Designing a minibinder against an SRPBCC domain protein

The starting design is a 68-residue minibinder that lays two helices across the strands and loops of an SRPBCC domain-containing protein from Actinomycetota. All structures and binding outcomes here are computed, and none is measured in an assay.

Target: MTTTSPLAPVSAEAVVPVDPATAFDWYVHRPGRRHPAEGLSGRPSEIVYEPVVGGRWYERSDDGAEHDWGLVLEWDPPRRLVLAWMVGAVDGEWRFDPDPTHASRAELTFDAVEGGTRVRVVHDGLEAHGTGAESIRRGASTGWPEDLRDLARCVEDLVPGR

Starting design: RRFDRFDDEDFWYELWEEMRQEFQRELERMFREAARRGGKISKEEKREIVREVWREYYEQFRELRERR

In silico complex, binder last:
Amino acid sequence: MTTTSPLAPVSAEAVVPVDPATAFDWYVHRPGRRHPAEGLSGRPSEIVYEPVVGGRWYERSDDGAEHDWGLVLEWDPPRRLVLAWMVGAVDGEWRFDPDPTHASRAELTFDAVEGGTRVRVVHDGLEAHGTGAESIRRGASTGWPEDLRDLARCVEDLVPGR
Amino acid sequence: RRFDRFDDEDFWYELWEEMRQEFQRELERMFREAARRGGKISKEEKREIVREVWREYYEQFRELRERR
Repeated sequence: MTTTSPLAPVSAEAVVPVDPATAFDWYVHRPGRRHPAEGLSGRPSEIVYEPVVGGRWYERSDDGAEHDWGLVLEWDPPRRLVLAWMVGAVDGEWRFDPDPTHASRAELTFDAVEGGTRVRVVHDGLEAHGTGAESIRRGASTGWPEDLRDLARCVEDLVPGR
Repeated sequence: RRFDRFDDEDFWYELWEEMRQEFQRELERMFREAARRGGKISKEEKREIVREVWREYYEQFRELRERR
């Protein structure tokens, strides 16, 4: 076999008590975030989604440096956001890989449900990352649930009368 | 020589900005063309365009790697 075997996708979901348009907007902007993300820079960072198809998806660390994570493949508020995940791993060290043949795909959906919005991620195609794919999958298995918990906390902090 | 730098990781990062901008320009071109034919383009039509342009981007990168 000349290619890496398929890996099981990573999925996560949460329900947040706001409508889908608000959930989408707050997912990509995280107003009132208390704990900045840490990513490739190892520094506190803001995560930026350029709101166009083909836009950048990247971190901006507190020293102003930018580190790309990938590209926006679909920008369809309030329901759907699709990202090309272009962060690979070499010997367990995560780094940006500009080769699109090594990209995986993360799909976020925002569906109206009783109690608010179900935000769901499915991250698949992880085998494209090659020998680092297991490292990416392990981190994503923890990171996606954590990302959605962070969204839920932002919503709790900012909804009036809470 | 400069040819020794094609396999350089820095070469691929430097090329990234150009290729991403080309990807964006081609998407914009195809969105404009589709809109010209029928006004607003549907979500499904946007997805089809993205898949086609991503495939071109994918193949362009593959071709550059194979020439090495």

On the binder's first helix, Trp16 rests against the target's Leu71, Met86, Phe96 and Pro98, while Leu27 and Phe31 cover target Val53. On the second, Lys43 and Arg47 pair with the target's Asp76 and Glu74, and Trp54, Tyr57 and Phe61 surround target Pro100. Each candidate changes the binder of the reference, meaning the best design so far.

1. Could changing tryptophan 16 to tyrosine, glutamine 24 to arginine and valine 50 to threonine boost binding? Prediction: Yes, it likely does, and this becomes the reference. Tyr16 keeps the hydrophobic contacts but gives up target Asp68. Arg24 has no steady partner, while Thr50's hydroxyl allows a hydrogen bond to the backbone of target Leu73. No single change can be credited.

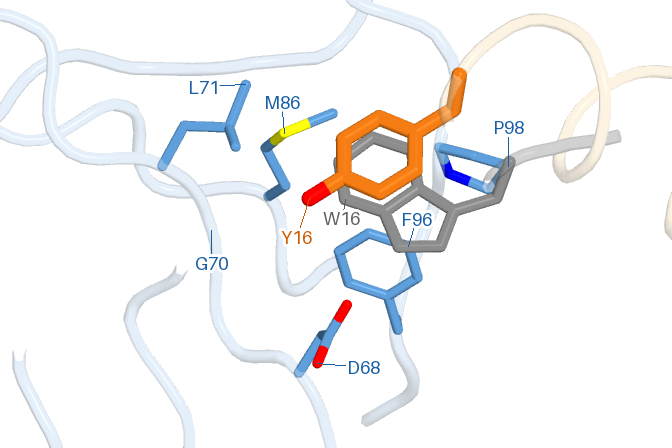
Tryptophan 16 to tyrosine near target Asp68, Leu71 and Phe96, with the old side chain gray, the new orange and target residues blue. Only one of the repeated predictions is pictured each time, with dashes for its possible hydrogen bonds; only those that persist from model to model count as bonds in the text.

2. Does changing tyrosine 16 to histidine, arginine 20 to tyrosine, arginine 47 to leucine and tyrosine 57 to histidine affect binding? Prediction: It seems to, and binding weakens sharply. No reliable bound structure emerges. A more polar ring at 16 may suit the hydrophobic patch poorly, and leucine cannot form Arg47's salt bridges.

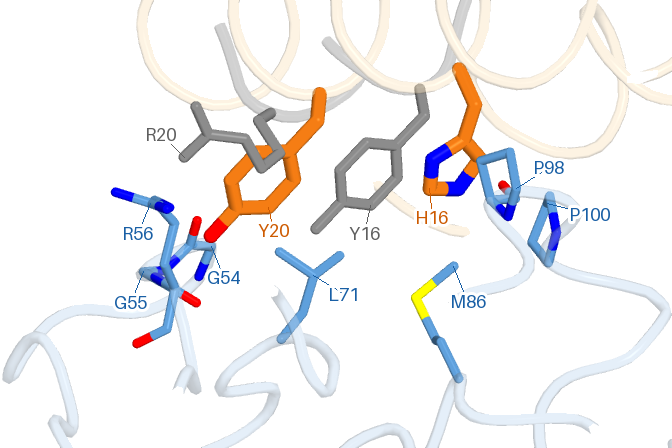
Tyrosine 16 to histidine and arginine 20 to tyrosine, overlaid on the reference pose near target Arg56 and Leu71.

3. Should I worry that tyrosine 58 to methionine and phenylalanine 61 to tryptophan might wreck binding? Prediction: No, they should enhance it, and both carry forward. Met58 keeps the contacts with target Pro100 and Thr101. Trp61 reaches target Pro98 as well as Asp99 and Pro100, so its broader ring plausibly helps.

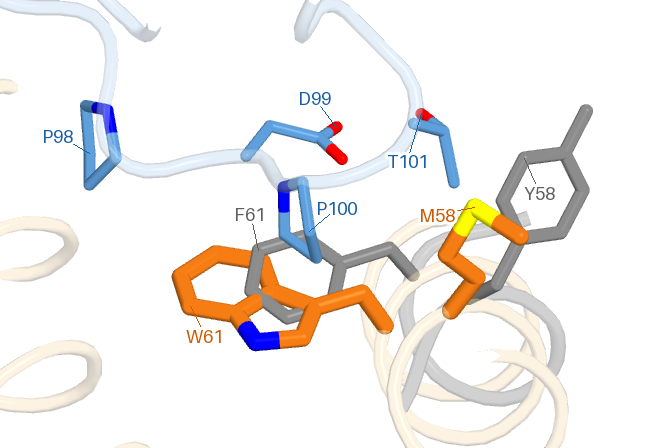
Phenylalanine 61 to tryptophan and tyrosine 58 to methionine beside target Pro98 through Thr101.

4. Could you check whether leucine 27 to asparagine, methionine 58 to tyrosine and tryptophan 61 to leucine give the target a stronger partner? Prediction: No, a far weaker one. Leu61 loses both target prolines, keeping only Asp99. Asn27 still meets target Val53, though a polar amide suits it poorly, and Tyr58 keeps methionine's contacts.

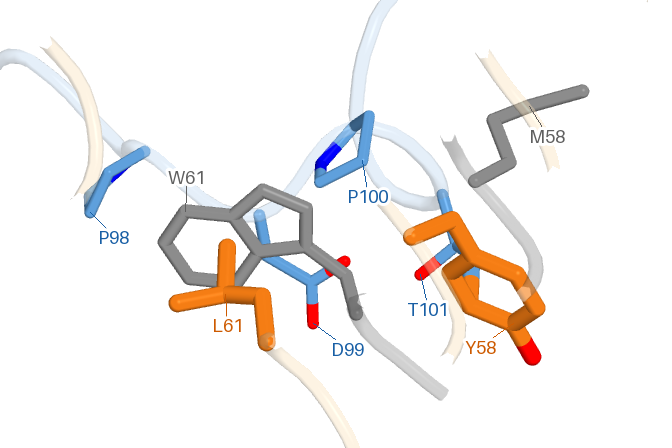
Tryptophan 61 to leucine and methionine 58 to tyrosine beside target Pro98 through Thr101.

5. Could tyrosine 16 to serine, arginine 20 to lysine and lysine 43 to methionine boost binding? Prediction: No, they likely reduce it greatly. The binder finds no dependable placement. Serine is probably too small to replace Tyr16's packing, and methionine cannot form a salt bridge with target Asp76.

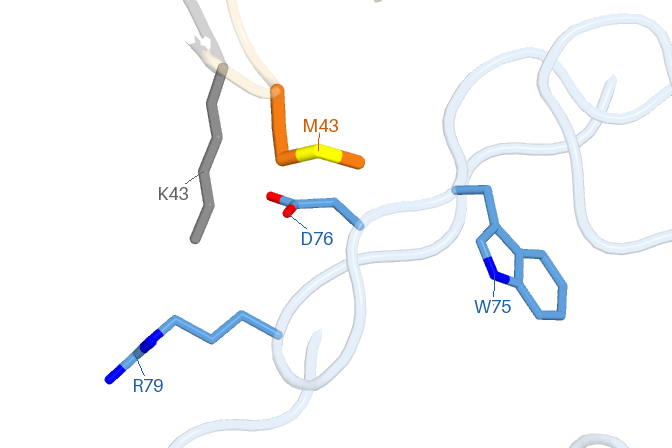
Lysine 43 to methionine, overlaid on the reference pose near target Asp76.

6. Do leucine 27 to phenylalanine and arginine 47 to asparagine affect binding? Prediction: They seem to, and binding weakens. Phe27 stays on target Val53. Neutral Asn47 touches target Glu74 but loses the salt bridges to it and Asp76, a plausible cost.

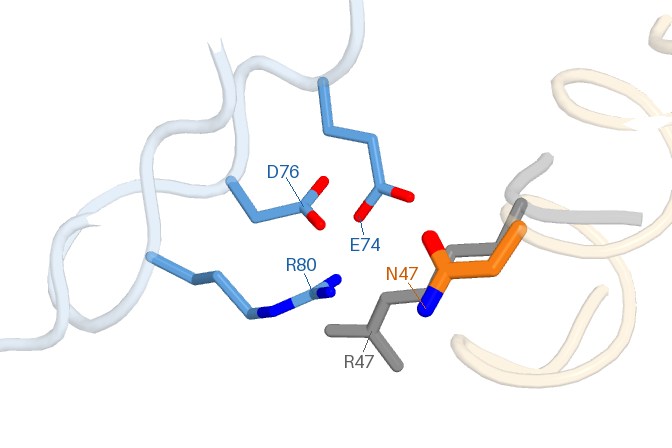
Arginine 47 to asparagine near target Glu74, Asp76 and Arg80.

7. Should I worry about tyrosine 16 to tryptophan and tryptophan 61 to valine? Prediction: Yes, binding is expected to worsen. Trp16 regains its hydrogen bond to target Asp68, but the short Val61 no longer reaches target Pro98. Binder Tyr13 also leaves target Phe96, so either change could be responsible.

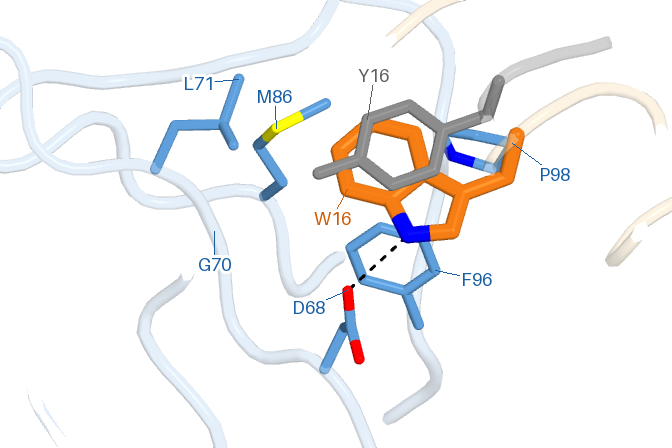
Tyrosine 16 to tryptophan near target Asp68, Met86 and Phe96.

8. Do tyrosine 16 to glutamine, lysine 43 to asparagine and methionine 58 to lysine make a stronger partner? Prediction: No, a weaker one. Gln16 retains only target Pro98, suggesting that this patch needs a large ring. Asn43 trades the salt bridge with target Asp76 for a hydrogen bond, while Lys58 packs as methionine does.

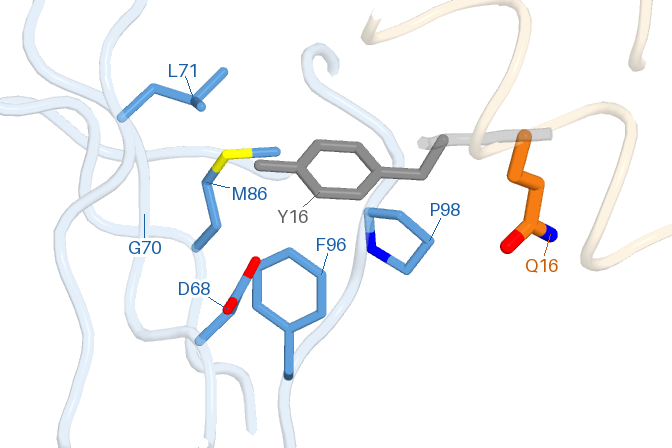
Tyrosine 16 to glutamine near target Leu71, Phe96 and Pro98.

9. Could phenylalanine 31 to tyrosine and arginine 65 to glutamate boost binding? Prediction: No, it likely stays level, and the reference stands. Tyr31 only grazes target Val53. Glu65 replaces a salt bridge to target Asp99 with a like charge, so that bridge appears dispensable.

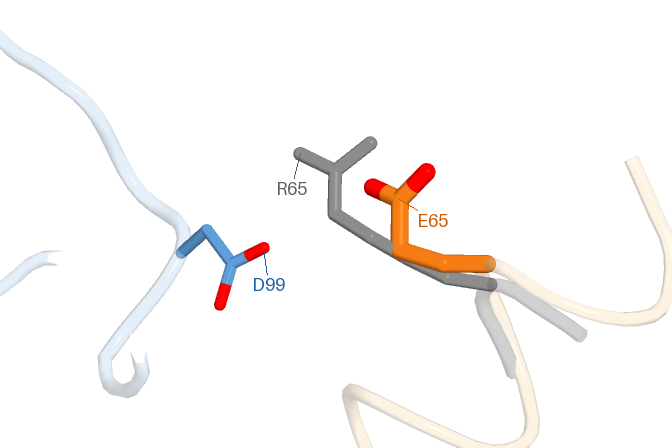
Arginine 65 to glutamate near target Asp99.

10. Do glutamate 9 to glutamine, tyrosine 13 to valine, tryptophan 54 to glutamate and tyrosine 57 to tryptophan affect binding? Prediction: They seem to, and binding weakens. Glu54 pairs with target Arg105 but leaves Leu71, Ala84 and Pro100, probably a poor trade on a nonpolar surface, although Trp57 picks up Leu71. Gln9 swaps a salt bridge for a backbone hydrogen bond, and Val13 shifts from target Phe96 to Pro98.

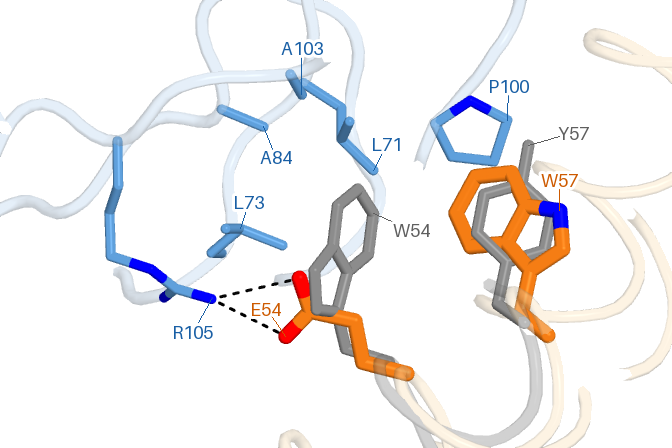
Tryptophan 54 to glutamate and tyrosine 57 to tryptophan near target Leu73, Pro100 and Arg105.

11. Might tyrosine 13 to phenylalanine, arginine 24 to leucine, tryptophan 61 to phenylalanine and arginine 65 to tyrosine wreck binding? Prediction: Yes, it is expected to worsen greatly. Leu24 and Tyr65 lose salt bridges to target Glu50 and Asp99, while both phenylalanines keep their predecessors' contacts. Candidate 9 loses those bridges harmlessly, so they do not explain the drop.

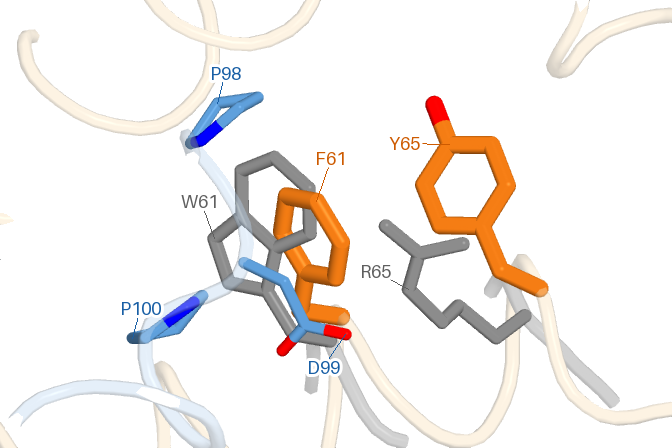
Tryptophan 61 to phenylalanine and arginine 65 to tyrosine beside target Pro98, Asp99 and Pro100.

12. Could you check whether lysine 43 to leucine and methionine 58 to phenylalanine make a stronger partner? Prediction: No, a weaker one. Leu43 touches target Asp76 without a charge to pair with it. Phe58 keeps target Thr101 but loses Pro100, perhaps fitting less easily than flexible methionine.

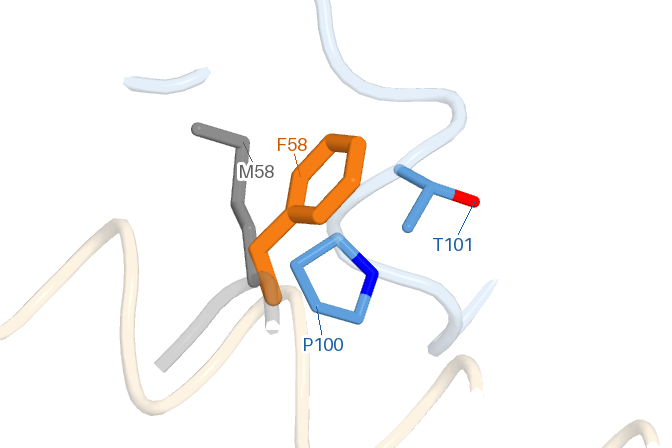
Methionine 58 to phenylalanine beside target Pro100 and Thr101.

13. Could arginine 24 to methionine, tyrosine 57 to histidine, arginine 62 to tryptophan and arginine 65 to aspartate boost binding? Prediction: No, they likely reduce it. Met24 keeps only target Gly54, Trp62 hardly reaches target Thr101, and Asp65 loses its partner. His57 leaves target Pro100, which may matter because proline packs well against a tyrosine ring.

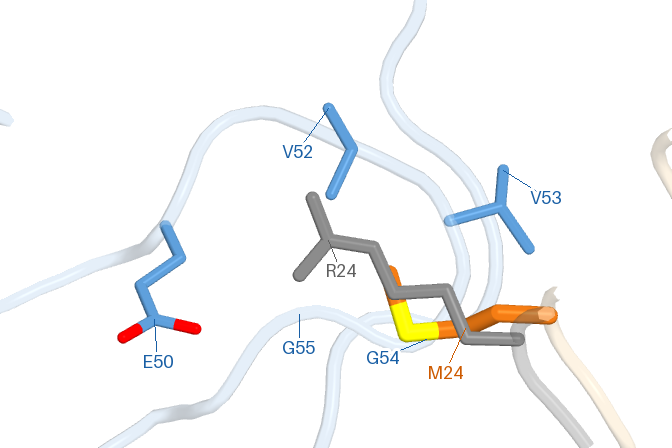
Arginine 24 to methionine near target Glu50, Val52 and Gly54.

14. Do tryptophan 54 to phenylalanine and arginine 65 to methionine affect binding? Prediction: They don't appear to, and neither is kept. Phe54 loses target Leu71 and Ala84 but holds Leu73 and Pro100, suggesting that a smaller aromatic ring suffices. Met65 merely brushes target Asp99.

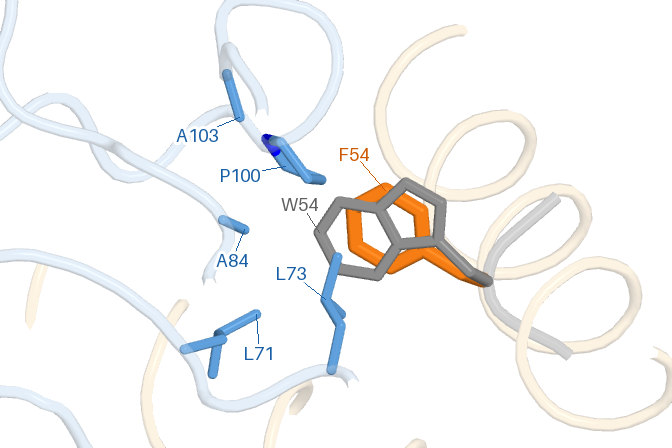
Tryptophan 54 to phenylalanine near target Leu73, Ala84 and Pro100.

15. Should I worry about arginine 2 to lysine, aspartate 10 to glutamate and arginine 24 to glutamine? Prediction: No, they seem to leave binding alone, and the reference stands. Positions 2 and 10 make no lasting target contact. Gln24 stays on target Gly54, and losing Glu50 and Val52 has no apparent cost.

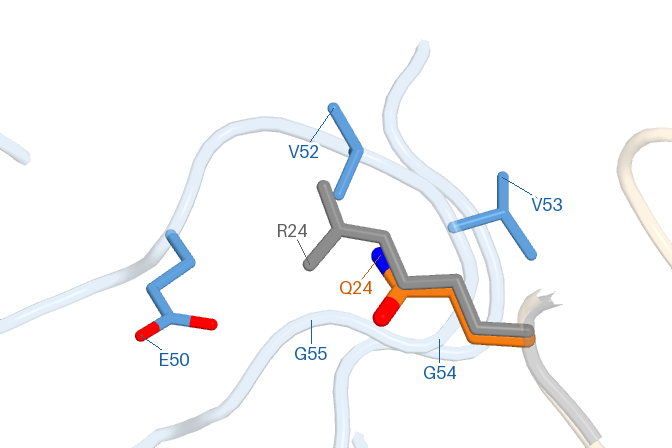
Arginine 24 to glutamine near target Glu50, Val52 and Gly54.

16. Do phenylalanine 23 to valine, leucine 27 to tyrosine and tyrosine 57 to leucine make a stronger partner? Prediction: No, a far weaker one. Tyr27 stays on target Val53, but Val23 scarcely reaches target Gly54 and Leu57 loses target Pro100. Binder Lys43 and Arg47 also lose their salt bridges to target Asp76, hinting at a wider shift in fit.

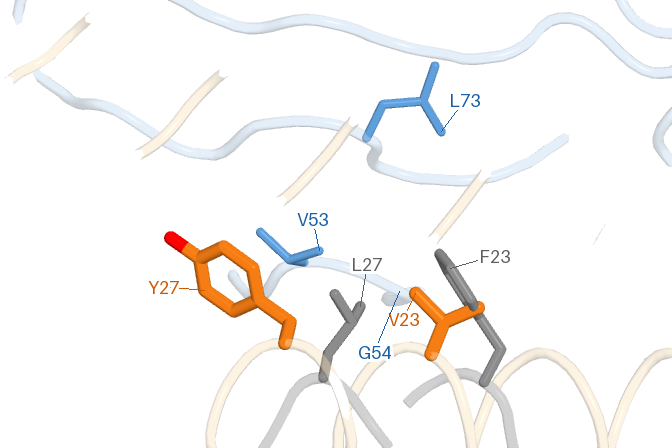
Phenylalanine 23 to valine and leucine 27 to tyrosine near target Val53 and Gly54.

17. Could tyrosine 13 to asparagine, arginine 20 to lysine, lysine 43 to tyrosine and arginine 65 to glutamine boost binding? Prediction: No, they likely reduce it greatly. No convincing complex forms, leaving the cause uncertain. The changes remove the ring against target Phe96, the charge facing target Asp76 and the arginine lying over target Leu71.

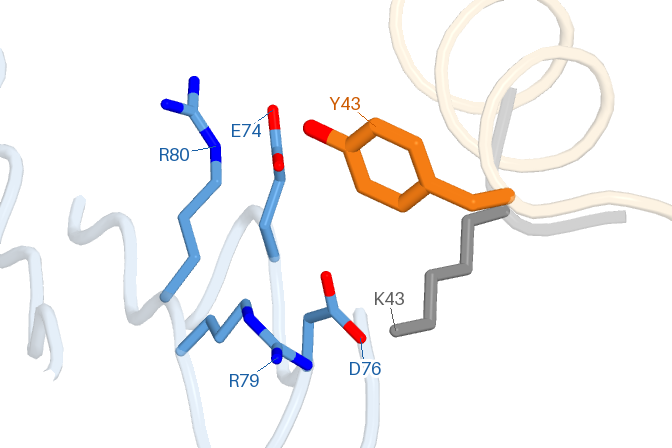
Lysine 43 to tyrosine, overlaid on the reference pose near target Glu74 and Asp76.

18. Do arginine 24 to glutamine, leucine 27 to valine, arginine 62 to glutamate and arginine 65 to alanine affect binding? Prediction: They seem to, and binding improves, making this the reference. Gln24, Val27 and Glu62 keep their predecessors' packing, while salt bridges to target Glu50 and Asp99 disappear. Binder Phe23 gains target Val53, and binder Arg20 hydrogen-bonds to the backbone of target Gly54. The helix may sit closer, but these contacts also appear in weaker candidates and cannot settle the cause.

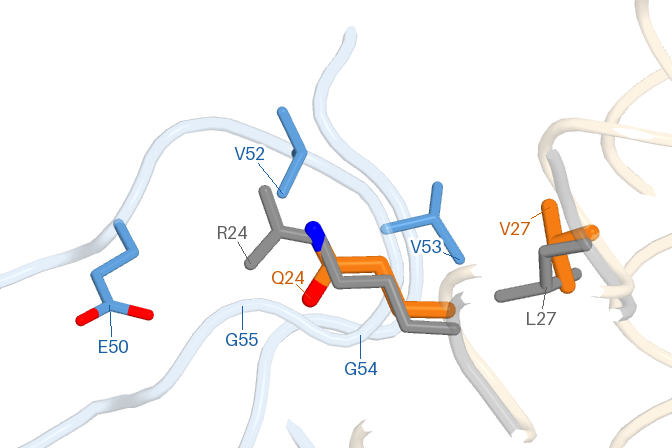
Arginine 24 to glutamine and leucine 27 to valine near target Val52, Val53 and Gly54.

19. Might glutamate 28 to glutamine and phenylalanine 31 to arginine wreck binding? Prediction: No, they seem to leave it alone, and neither is kept. Position 28 has no steady contact either way. Arg31 only skims target Val53, suggesting that this position is peripheral.

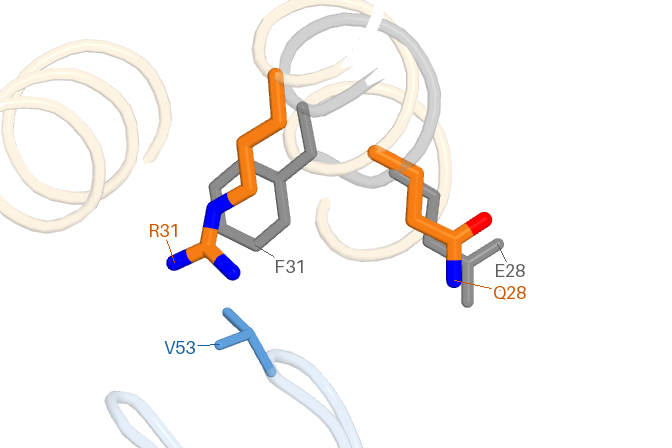
Phenylalanine 31 to arginine and glutamate 28 to glutamine near target Val53.

The best design is candidate 18, which also carries the changes from candidates 1 and 3. It is predicted to bind far better than the start, with a confidently modelled interface.

Final design: RRFDRFDDEDFWYELYEEMRQEFQREVERMFREAARRGGKISKEEKREITREVWREYMEQWEELAERR

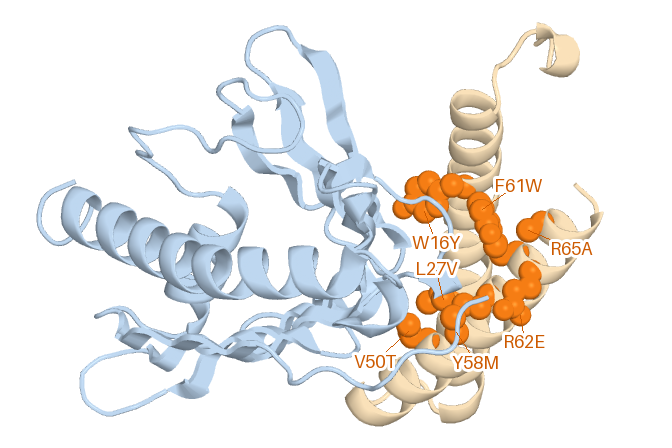
The final complex, with the target pale blue, the binder pale orange and side chains that differ from the start as orange spheres.

What does this target want from a binder? Because the changes come in groups, each preference is an inference. The predictions favor aromatic rings on its nonpolar surfaces: binder Tyr16 against target Leu71, Met86, Phe96 and Pro98, Tyr13 beside target Phe96, tryptophan or phenylalanine at 54 over target Leu73, and Tyr57 and Trp61 around target Pro100, with flexible Met58 alongside. Near target Val53 and Gly54, they favor binder Phe23 and a compact hydrophobic residue at 27.

The predictions also favor keeping binder Arg20, along with positive Lys43 and Arg47 opposite target Asp76 and Glu74. Salt bridges from binder positions 24 and 65 appear optional, and position 31 is tolerant. They argue against small or strongly polar replacements at 16, 54 and 61, and against neutralizing 43 or 47.